Side-chain substitutions in a nanobody directed at acylphosphatase

The target is acylphosphatase from Polyporales: MSYRAFKFIVSGRVQDVNYRAFAKGIAHDAGVVGWIANDTTGQVVGEAQGSEGALDRFKKALHTGPKHARVKGVDLSNERILYGLEYDVFEVRRVRSD

The starting nanobody, numbered sequentially and not by an antibody scheme: DVQLVESGGGLVQAGGSLRLSCAASGFTISDYAMYWGRQAPGKGREWVSGIYTVDDFTAYASSVKGRFTISRDNAKNTLYLQMNNLKPEDTALYYCARPKKRRGTSDGDLYWGQGTQVTVSS

The two are predicted to dock like this:
Amino acid sequence: MSYRAFKFIVSGRVQDVNYRAFAKGIAHDAGVVGWIANDTTGQVVGEAQGSEGALDRFKKALHTGPKHARVKGVDLSNERILYGLEYDVFEVRRVRSD
Amino acid sequence: DVQLVESGGGLVQAGGSLRLSCAASGFTISDYAMYWGRQAPGKGREWVSGIYTVDDFTAYASSVKGRFTISRDNAKNTLYLQMNNLKPEDTALYYCARPKKRRGTSDGDLYWGQGTQVTVSS
Repeated sequence: MSYRAFKFIVSGRVQDVNYRAFAKGIAHDAGVVGWIANDTTGQVVGEAQGSEGALDRFKKALHTGPKHARVKGVDLSNERILYGLEYDVFEVRRVRSD
Repeated sequence: DVQLVESGGGLVQAGGSLRLSCAASGFTISDYAMYWGRQAPGKGREWVSGIYTVDDFTAYASSVKGRFTISRDNAKNTLYLQMNNLKPEDTALYYCARPKKRRGTSDGDLYWGQGTQVTVSS
């Protein structure tokens, strides 16, 4: 079976509102793997991988956010089909300034 | 043993309401994400709604948002789907589901109920 993957950027009031912990919990519940991090511009960024159904449910959560978030938008990129998952779990990461 | 038993289906006229129940046994319903799905004749399965362990976050398919409400009663170990303003296109076998694992990398690994039939006449 094939999986899908995408990268995402979440804009709005999304840092310091427990967004990453919320998204990690939803990802674990839905069977989505990947990572999420705060960037230095006030956005939340990451990558998600899983079945099409699991990713659909994850996307809905990204657009909603936790109760104190104010999501202005979710931009998806690098959408692709995978024949194997590239991550084992969904983790919160720090975005490195390289 | 994990069991999921749906009930509350039936024949209803368009515009009507039904409340579906999913009695769970063999596990504590609040420990897992729980889903409602449906399958119309000749069509694939469609995810309808989910309730998650994180803040009891709920989500809905666009086709039912605003009309359907998922909830659970932890004391009764029961999941519900309140369906209002029903339409003929809501006609389907409705079933609840639970992931086989509390955490996982595949949602194709689910326990399913037998389903309860909902038929909406025009």

All structures here are computed, and each effect on binding is a prediction from the modelled interface, not a measurement.

1. The starting nanobody serves as the first template and receives A33H, T53Y and R103H. Its A33 and T53 rest against target D29, to which T53 also hydrogen-bonds, and its R103 lies against target H28. Under these substitutions, the interface is predicted to become much weaker. No reliable binding pose emerges, and the template is kept. Two bulky rings may crowd target D29, although no one substitution can be blamed.

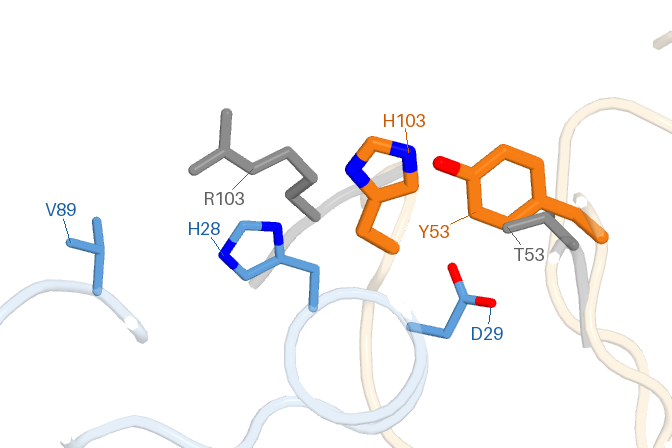
T53Y and R103H overlaid on the template's pose near target H28, D29 and V89, with old side chains gray, new ones orange and target residues blue. Here and below, any dashes link polar atoms that lie close in one sampled model; the discussion ignores those that don't recur across predictions.

2. Consider F57V, P99H and R102Y. Binder F57, in CDR2, sits among target F22, I26, A61 and T64, while in CDR3, P99 grazes target D29 and R102 grazes target H28 and D29. Relative to the template, the predicted affinity is greatly lowered. The mutant cannot be placed with confidence. Valine is plausibly too short to cover the largely nonpolar patch beneath the ring, though the CDR3 changes may also contribute.

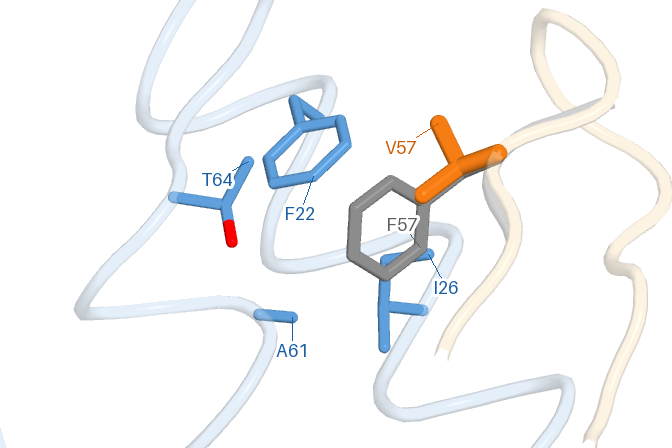
F57V overlaid on the template's pose, with target F22, I26, A61 and T64.

3. Binder D31, in CDR1, has no lasting contact with the target. If the nanobody is altered by D31S alone, it is expected to bind much less strongly. Its position on the target becomes uncertain, a result the contacts do not explain.

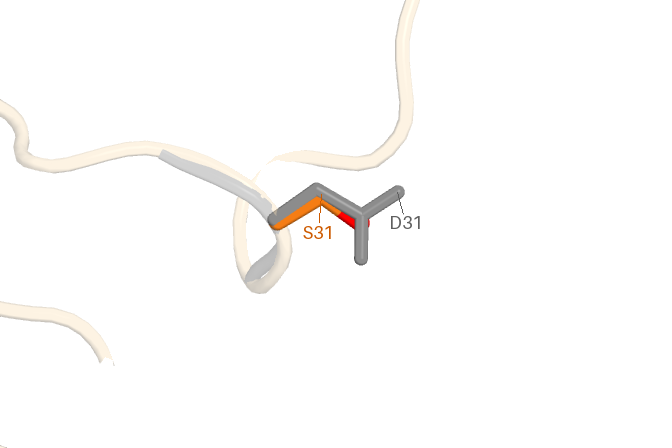
D31S overlaid on the template's pose, with no target residue near enough to draw.

4. This mutant combines T53M, V54K and G104D. Binder T53 hydrogen-bonds to target D29, V54 fits against target F22, G25 and I26, and G104 brushes target H28, G31 and V32. The modelled interface becomes far weaker, with no dependable pose. Methionine lacks threonine's hydroxyl, and lysine brings a charge to a nonpolar helix surface, so either could be costly.

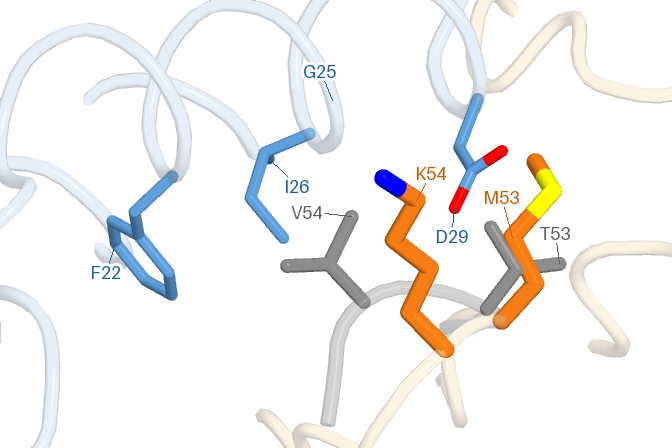
V54K and T53M overlaid on the template's pose, with target F22, G25, I26 and D29.

5. Consider Y52H, T53E and D107I. Binder Y52 leans on target I26 and D29, T53 bonds to that same aspartate, and D107 just reaches target S51. The computed affinity falls steeply, and the complex has no settled geometry. Repulsion between the new glutamate and target D29 is a reasonable but unisolated cause.

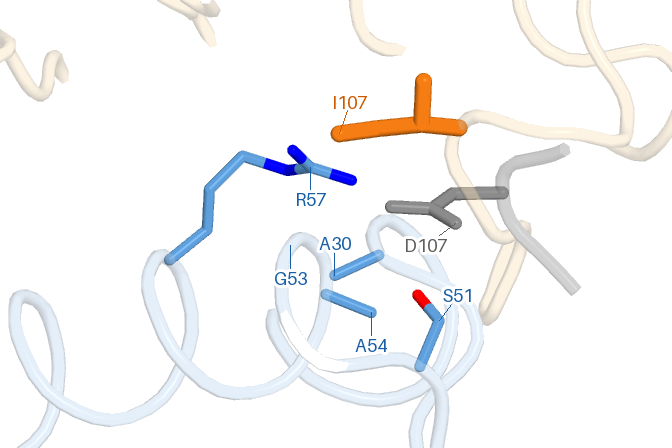
D107I overlaid on the template's pose, with target A30, S51, A54 and R57.

6. D107G alone removes the binder carboxylate that skims target S51. So altered, the nanobody is predicted to bind more strongly. The backbone of G107 now hydrogen-bonds to target S51, suggesting that a small, flexible residue lets CDR3 approach this target loop more closely. The mutant becomes the template.

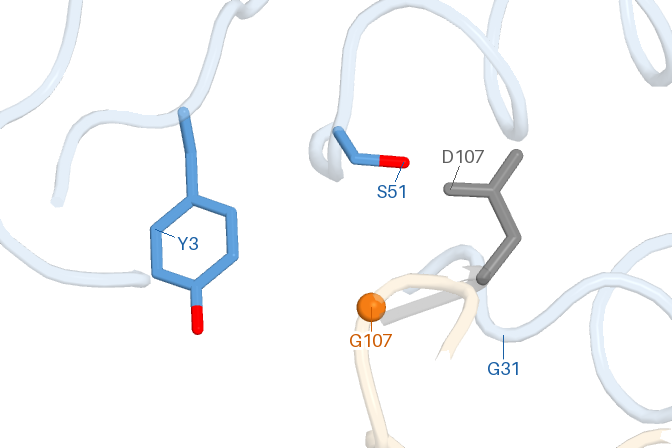
D107G, with the old binder overlaid on the new pose, near target Y3, G31 and S51.

7. The new template receives Y52H, F57I and T105K. Its Y52 contacts target I26 and D29, its F57 covers target F22, I26, A61 and T64, and its T105 lightly meets target V33 and D88. Under these substitutions, the predicted interface becomes much weaker. No trustworthy pose remains, perhaps because both residues over target I26 shrink at once.

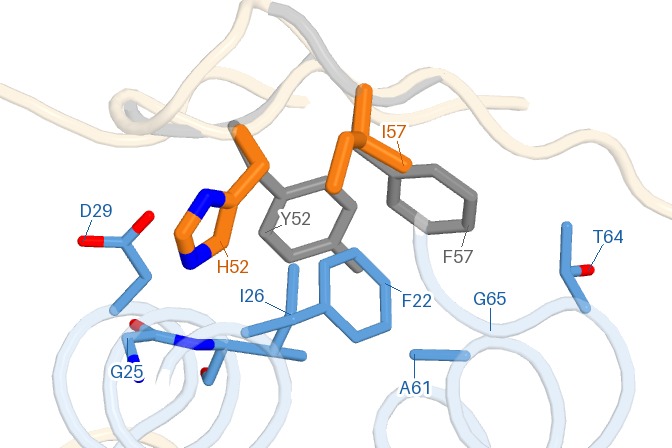
Y52H and F57I overlaid on the template's pose, with target F22, I26, D29 and A61.

8. Consider Y35Q, T53Y and R103S. Binder Y35 lies against target R57, T53 bonds to target D29, and R103 only grazes target H28. The expected affinity is sharply lowered, and the new contacts cannot be assigned. Tyrosine probably cannot reproduce threonine's close-range hydrogen bonding, but the loss of the ring at binder position 35 may matter too.

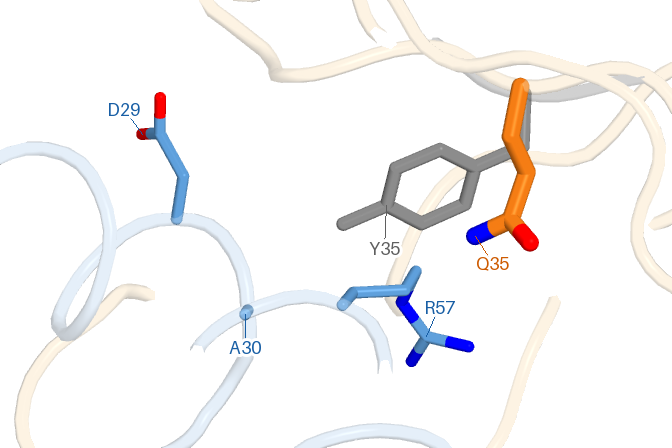
Y35Q overlaid on the template's pose, with target D29, A30 and R57.

9. Y52L, G104Y and G107N come together. Binder Y52 rests on target I26 and D29, G104 skirts target H28, G31 and V32, and G107 bonds through its backbone to target S51. This mutant is predicted to bind far less strongly and finds no convincing pose. Side chains in place of both glycines may obstruct the approach of CDR3, an effect inseparable here from the loss of Y52.

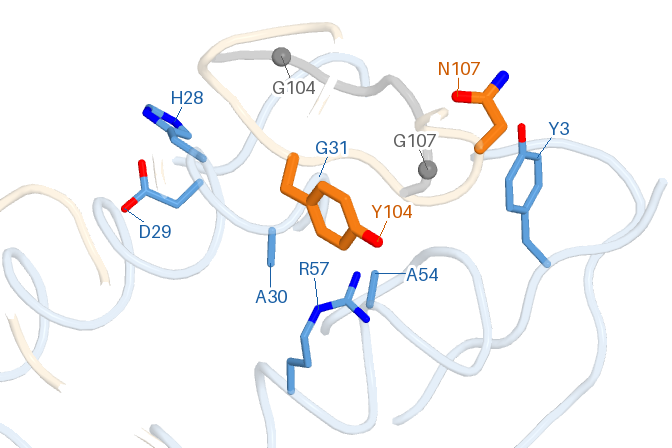
G104Y and G107N overlaid on the template's pose, with target H28, D29, A30 and G31.

10. The next substitutions are F57Y, T105V and G108S. Binder F57 covers target F22, I26, A61 and T64; T105 has glancing contact with target V33 and D88, as does G108 with target A30, S51 and R57. The modelled interface becomes much stronger. Y57 keeps the ring's contacts and adds a hydrogen bond to the backbone of target A61. V105 settles against target V33 and L85, and S108 brushes target M1 and S51, while binder G107 loses its hydrogen bond. The gain plausibly reflects a polar anchor for the ring and a better nonpolar match at position 105. All three substitutions pass into the template.

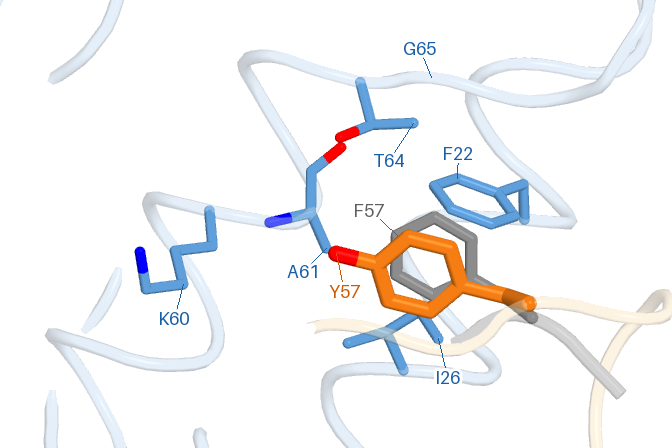
F57Y with target F22, I26, K60, A61 and T64.

11. Consider the reversal Y57F, which removes only the hydroxyl from the binder residue bonded to the backbone of target A61. Relative to the template, the predicted affinity is greatly lowered, and no reliable pose survives. The hydroxyl therefore appears important in this sequence. Earlier templates do adopt a pose with F57, so the size of the loss probably depends on the accompanying CDR3 residues. Y57 stays.

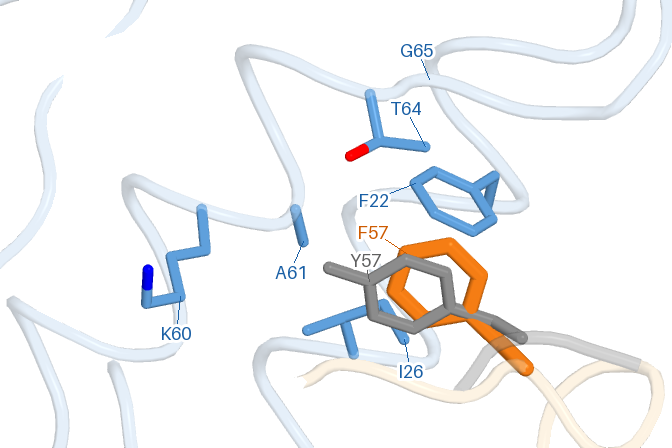
Y57F overlaid on the template's pose, with target F22, I26, A61 and T64.

12. Y57V takes both ring and hydroxyl away from target F22, I26, A61 and T64. With this change, the nanobody is expected to bind much less strongly. V57 still reaches target F22 and T64 but loses I26 and A61, along with the hydrogen bond. Binder Y52 gains contact with target A61 and a bond to the backbone of target R57, and binder A59 meets target K60. These additions apparently cannot replace a tyrosine spanning the patch.

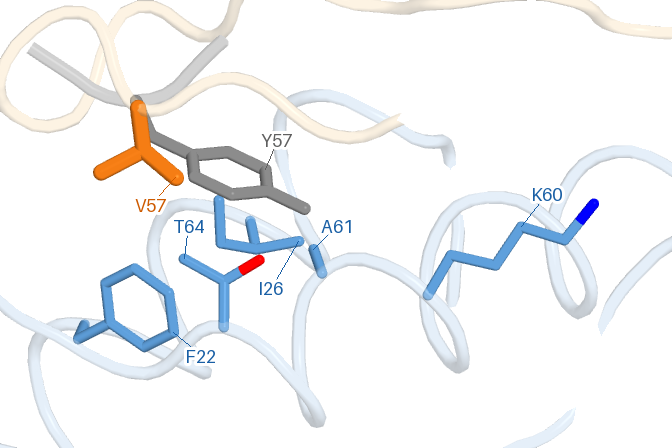
Y57V with target F22, I26, K60, A61 and T64.

13. S106A, G107S and L110F all fall in CDR3. Binder S106 and L110 have no persistent partners, and G107 lightly touches target A30 and G31. Under these substitutions, the interface is predicted to become stronger. The new contacts are faint: A106 with target G31, V33 and L85, S107 with target G31 and S51, and F110 with target R57. Alanine may suit its nonpolar neighbors, and an aromatic ring can lie favorably against arginine, but the credit cannot be divided. This mutant becomes the template.

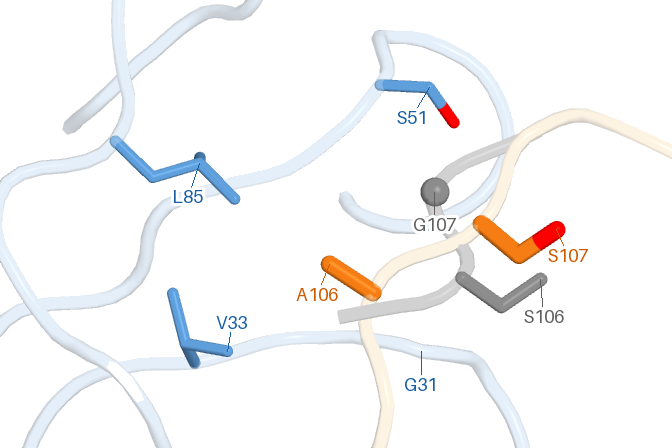
G107S and S106A with target G31, V33, S51 and L85.

14. Consider R103L, G104D and S107Y. In this template, R103 lies against target H28 and D29, forms a salt bridge with the latter, and hydrogen-bonds to the backbone of target G25. Binder G104 shares a backbone-to-backbone hydrogen bond with target H28, and S107 skims target G31 and S51. The computed affinity is lowered. L103 retains only the contact with target H28, D104 trades its backbone bond for contact with target V89, and Y107 remains peripheral. Binder A106 presses on target L85, but the lost polar interactions probably outweigh the added packing.

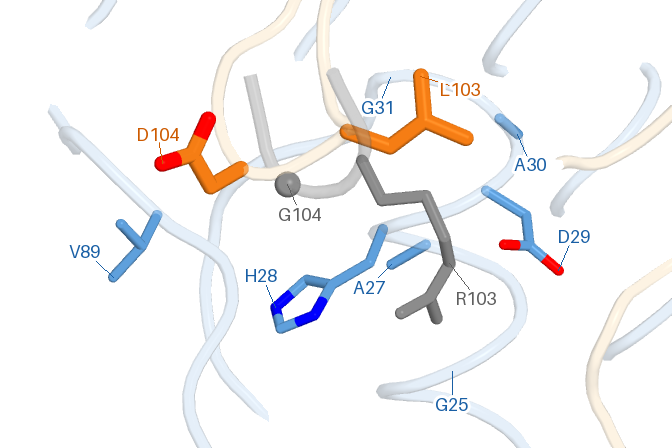
R103L and G104D with target G25, H28, D29 and V89.

15. Y52V, Y57N and R103Y replace the two binder tyrosines that meet target I26 and the arginine paired with target D29. The resulting nanobody is predicted to bind far less strongly. Its placement is unresolved, as might follow from giving up aromatic packing and a complementary charge together.

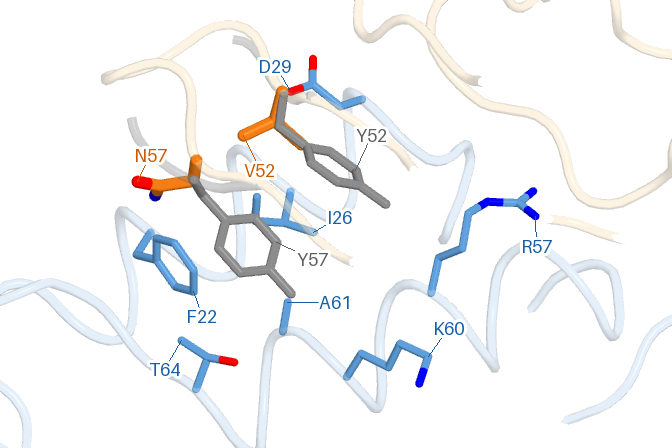
Y57N and Y52V overlaid on the template's pose, with target F22, I26, D29 and A61.

16. S107R lengthens a binder side chain that only brushes target G31 and S51. Under this substitution, the modelled interface becomes weaker. Yet R107 hydrogen-bonds to the backbones of target H28 and D29 and rests on target G31, so the contacts alone do not explain the loss. Confining a long, charged side chain may cost more than those bonds return.

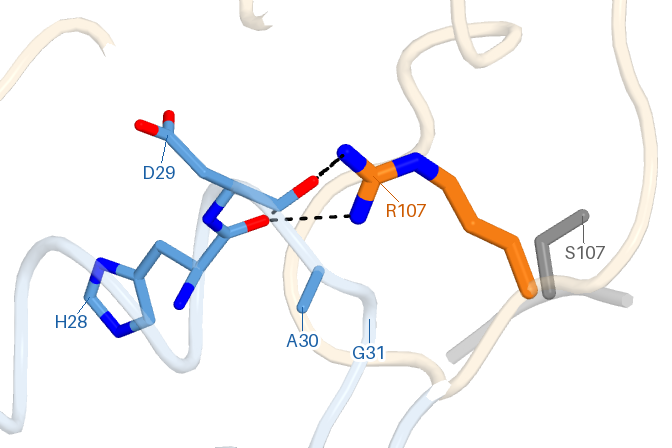
S107R with target H28, D29, A30 and G31.

17. Consider Y35Q, Y57T and F110D. Binder Y35 lies against target R57, which F110 also grazes, while Y57 covers the patch around target I26 and bonds to target A61. The predicted affinity is greatly lowered, and no credible pose is found. Exchanging three aromatic rings for smaller polar groups likely removes too much packing surface.

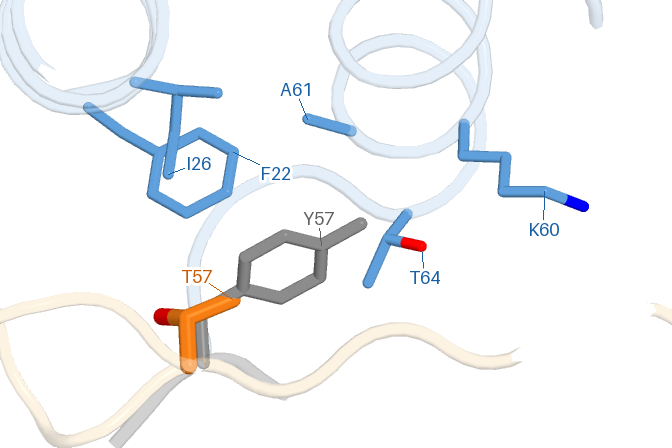
Y57T overlaid on the template's pose, with target F22, I26, A61 and T64.

18. This mutant carries Y52M, T53H and G104L. Binder Y52 contacts target I26 and D29, T53 bonds to target D29, and G104 bonds to the backbone of target H28. The nanobody is expected to bind much less strongly and cannot be positioned reliably. All three sites face the same target helix, so any of the substitutions could spoil the fit. The template is kept.

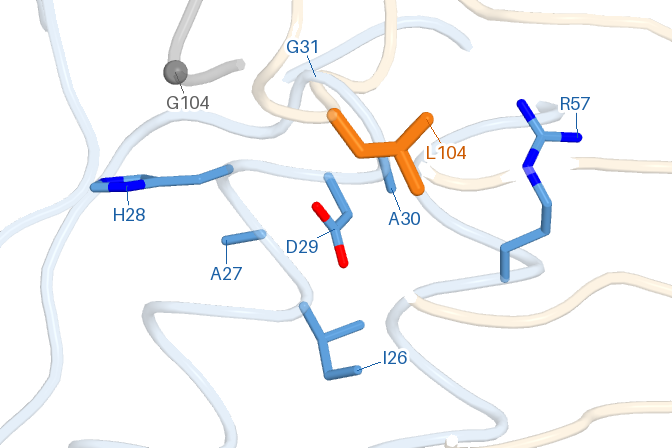
G104L overlaid on the template's pose, with target H28, D29, A30 and G31.

The best design is mutant 13, which carries F57Y, T105V, S106A, D107S, G108S and L110F relative to the start and is predicted to bind much more strongly, in a confidently modelled pose: DVQLVESGGGLVQAGGSLRLSCAASGFTISDYAMYWGRQAPGKGREWVSGIYTVDDYTAYASSVKGRFTISRDNAKNTLYLQMNNLKPEDTALYYCARPKKRRGVASSDFYWGQGTQVTVSS

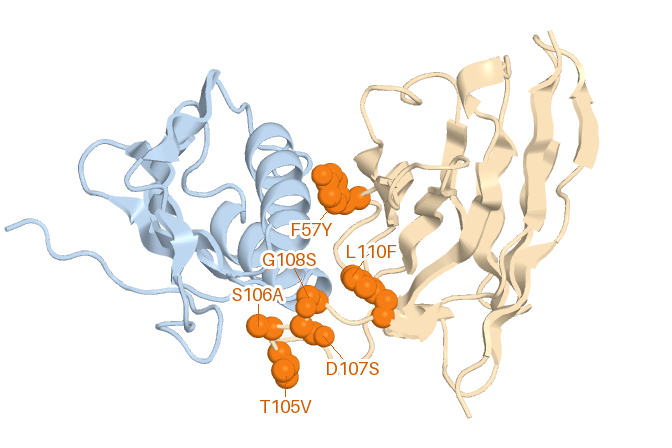
The whole final complex, with the target pale blue, the binder pale orange and the side chains that differ from the start as orange spheres.

The predictions favor a binder that covers the helical patch of target F22, I26, A61 and T64 and supplies polar partners to target D29. The clearest preference is for tyrosine at binder position 57, where the ring spans the patch and the hydroxyl can reach the target backbone. Binder Y52 and V54 extend the packing, while T53 and R103 meet target D29 with hydrogen bonds and a positive charge, beside a small A33. Binder Y35 and W47 lay aromatic surfaces against target R57. These supporting roles are inferred from contacts and, where tested, combined substitutions, so they are less certain.

In CDR3, the predictions favor glycine at 104, with its backbone bonded to target H28, compact nonpolar residues at 105 and 106 near target V33 and L85, and a small, uncharged residue at 107. They argue against shrinking the CDR2 aromatics, putting bulk or charge at binder positions 53, 54, 104 or 107, and replacing binder D31 with serine, even though it has no steady contact. Extra hydrogen bonds alone do not ensure a higher predicted affinity.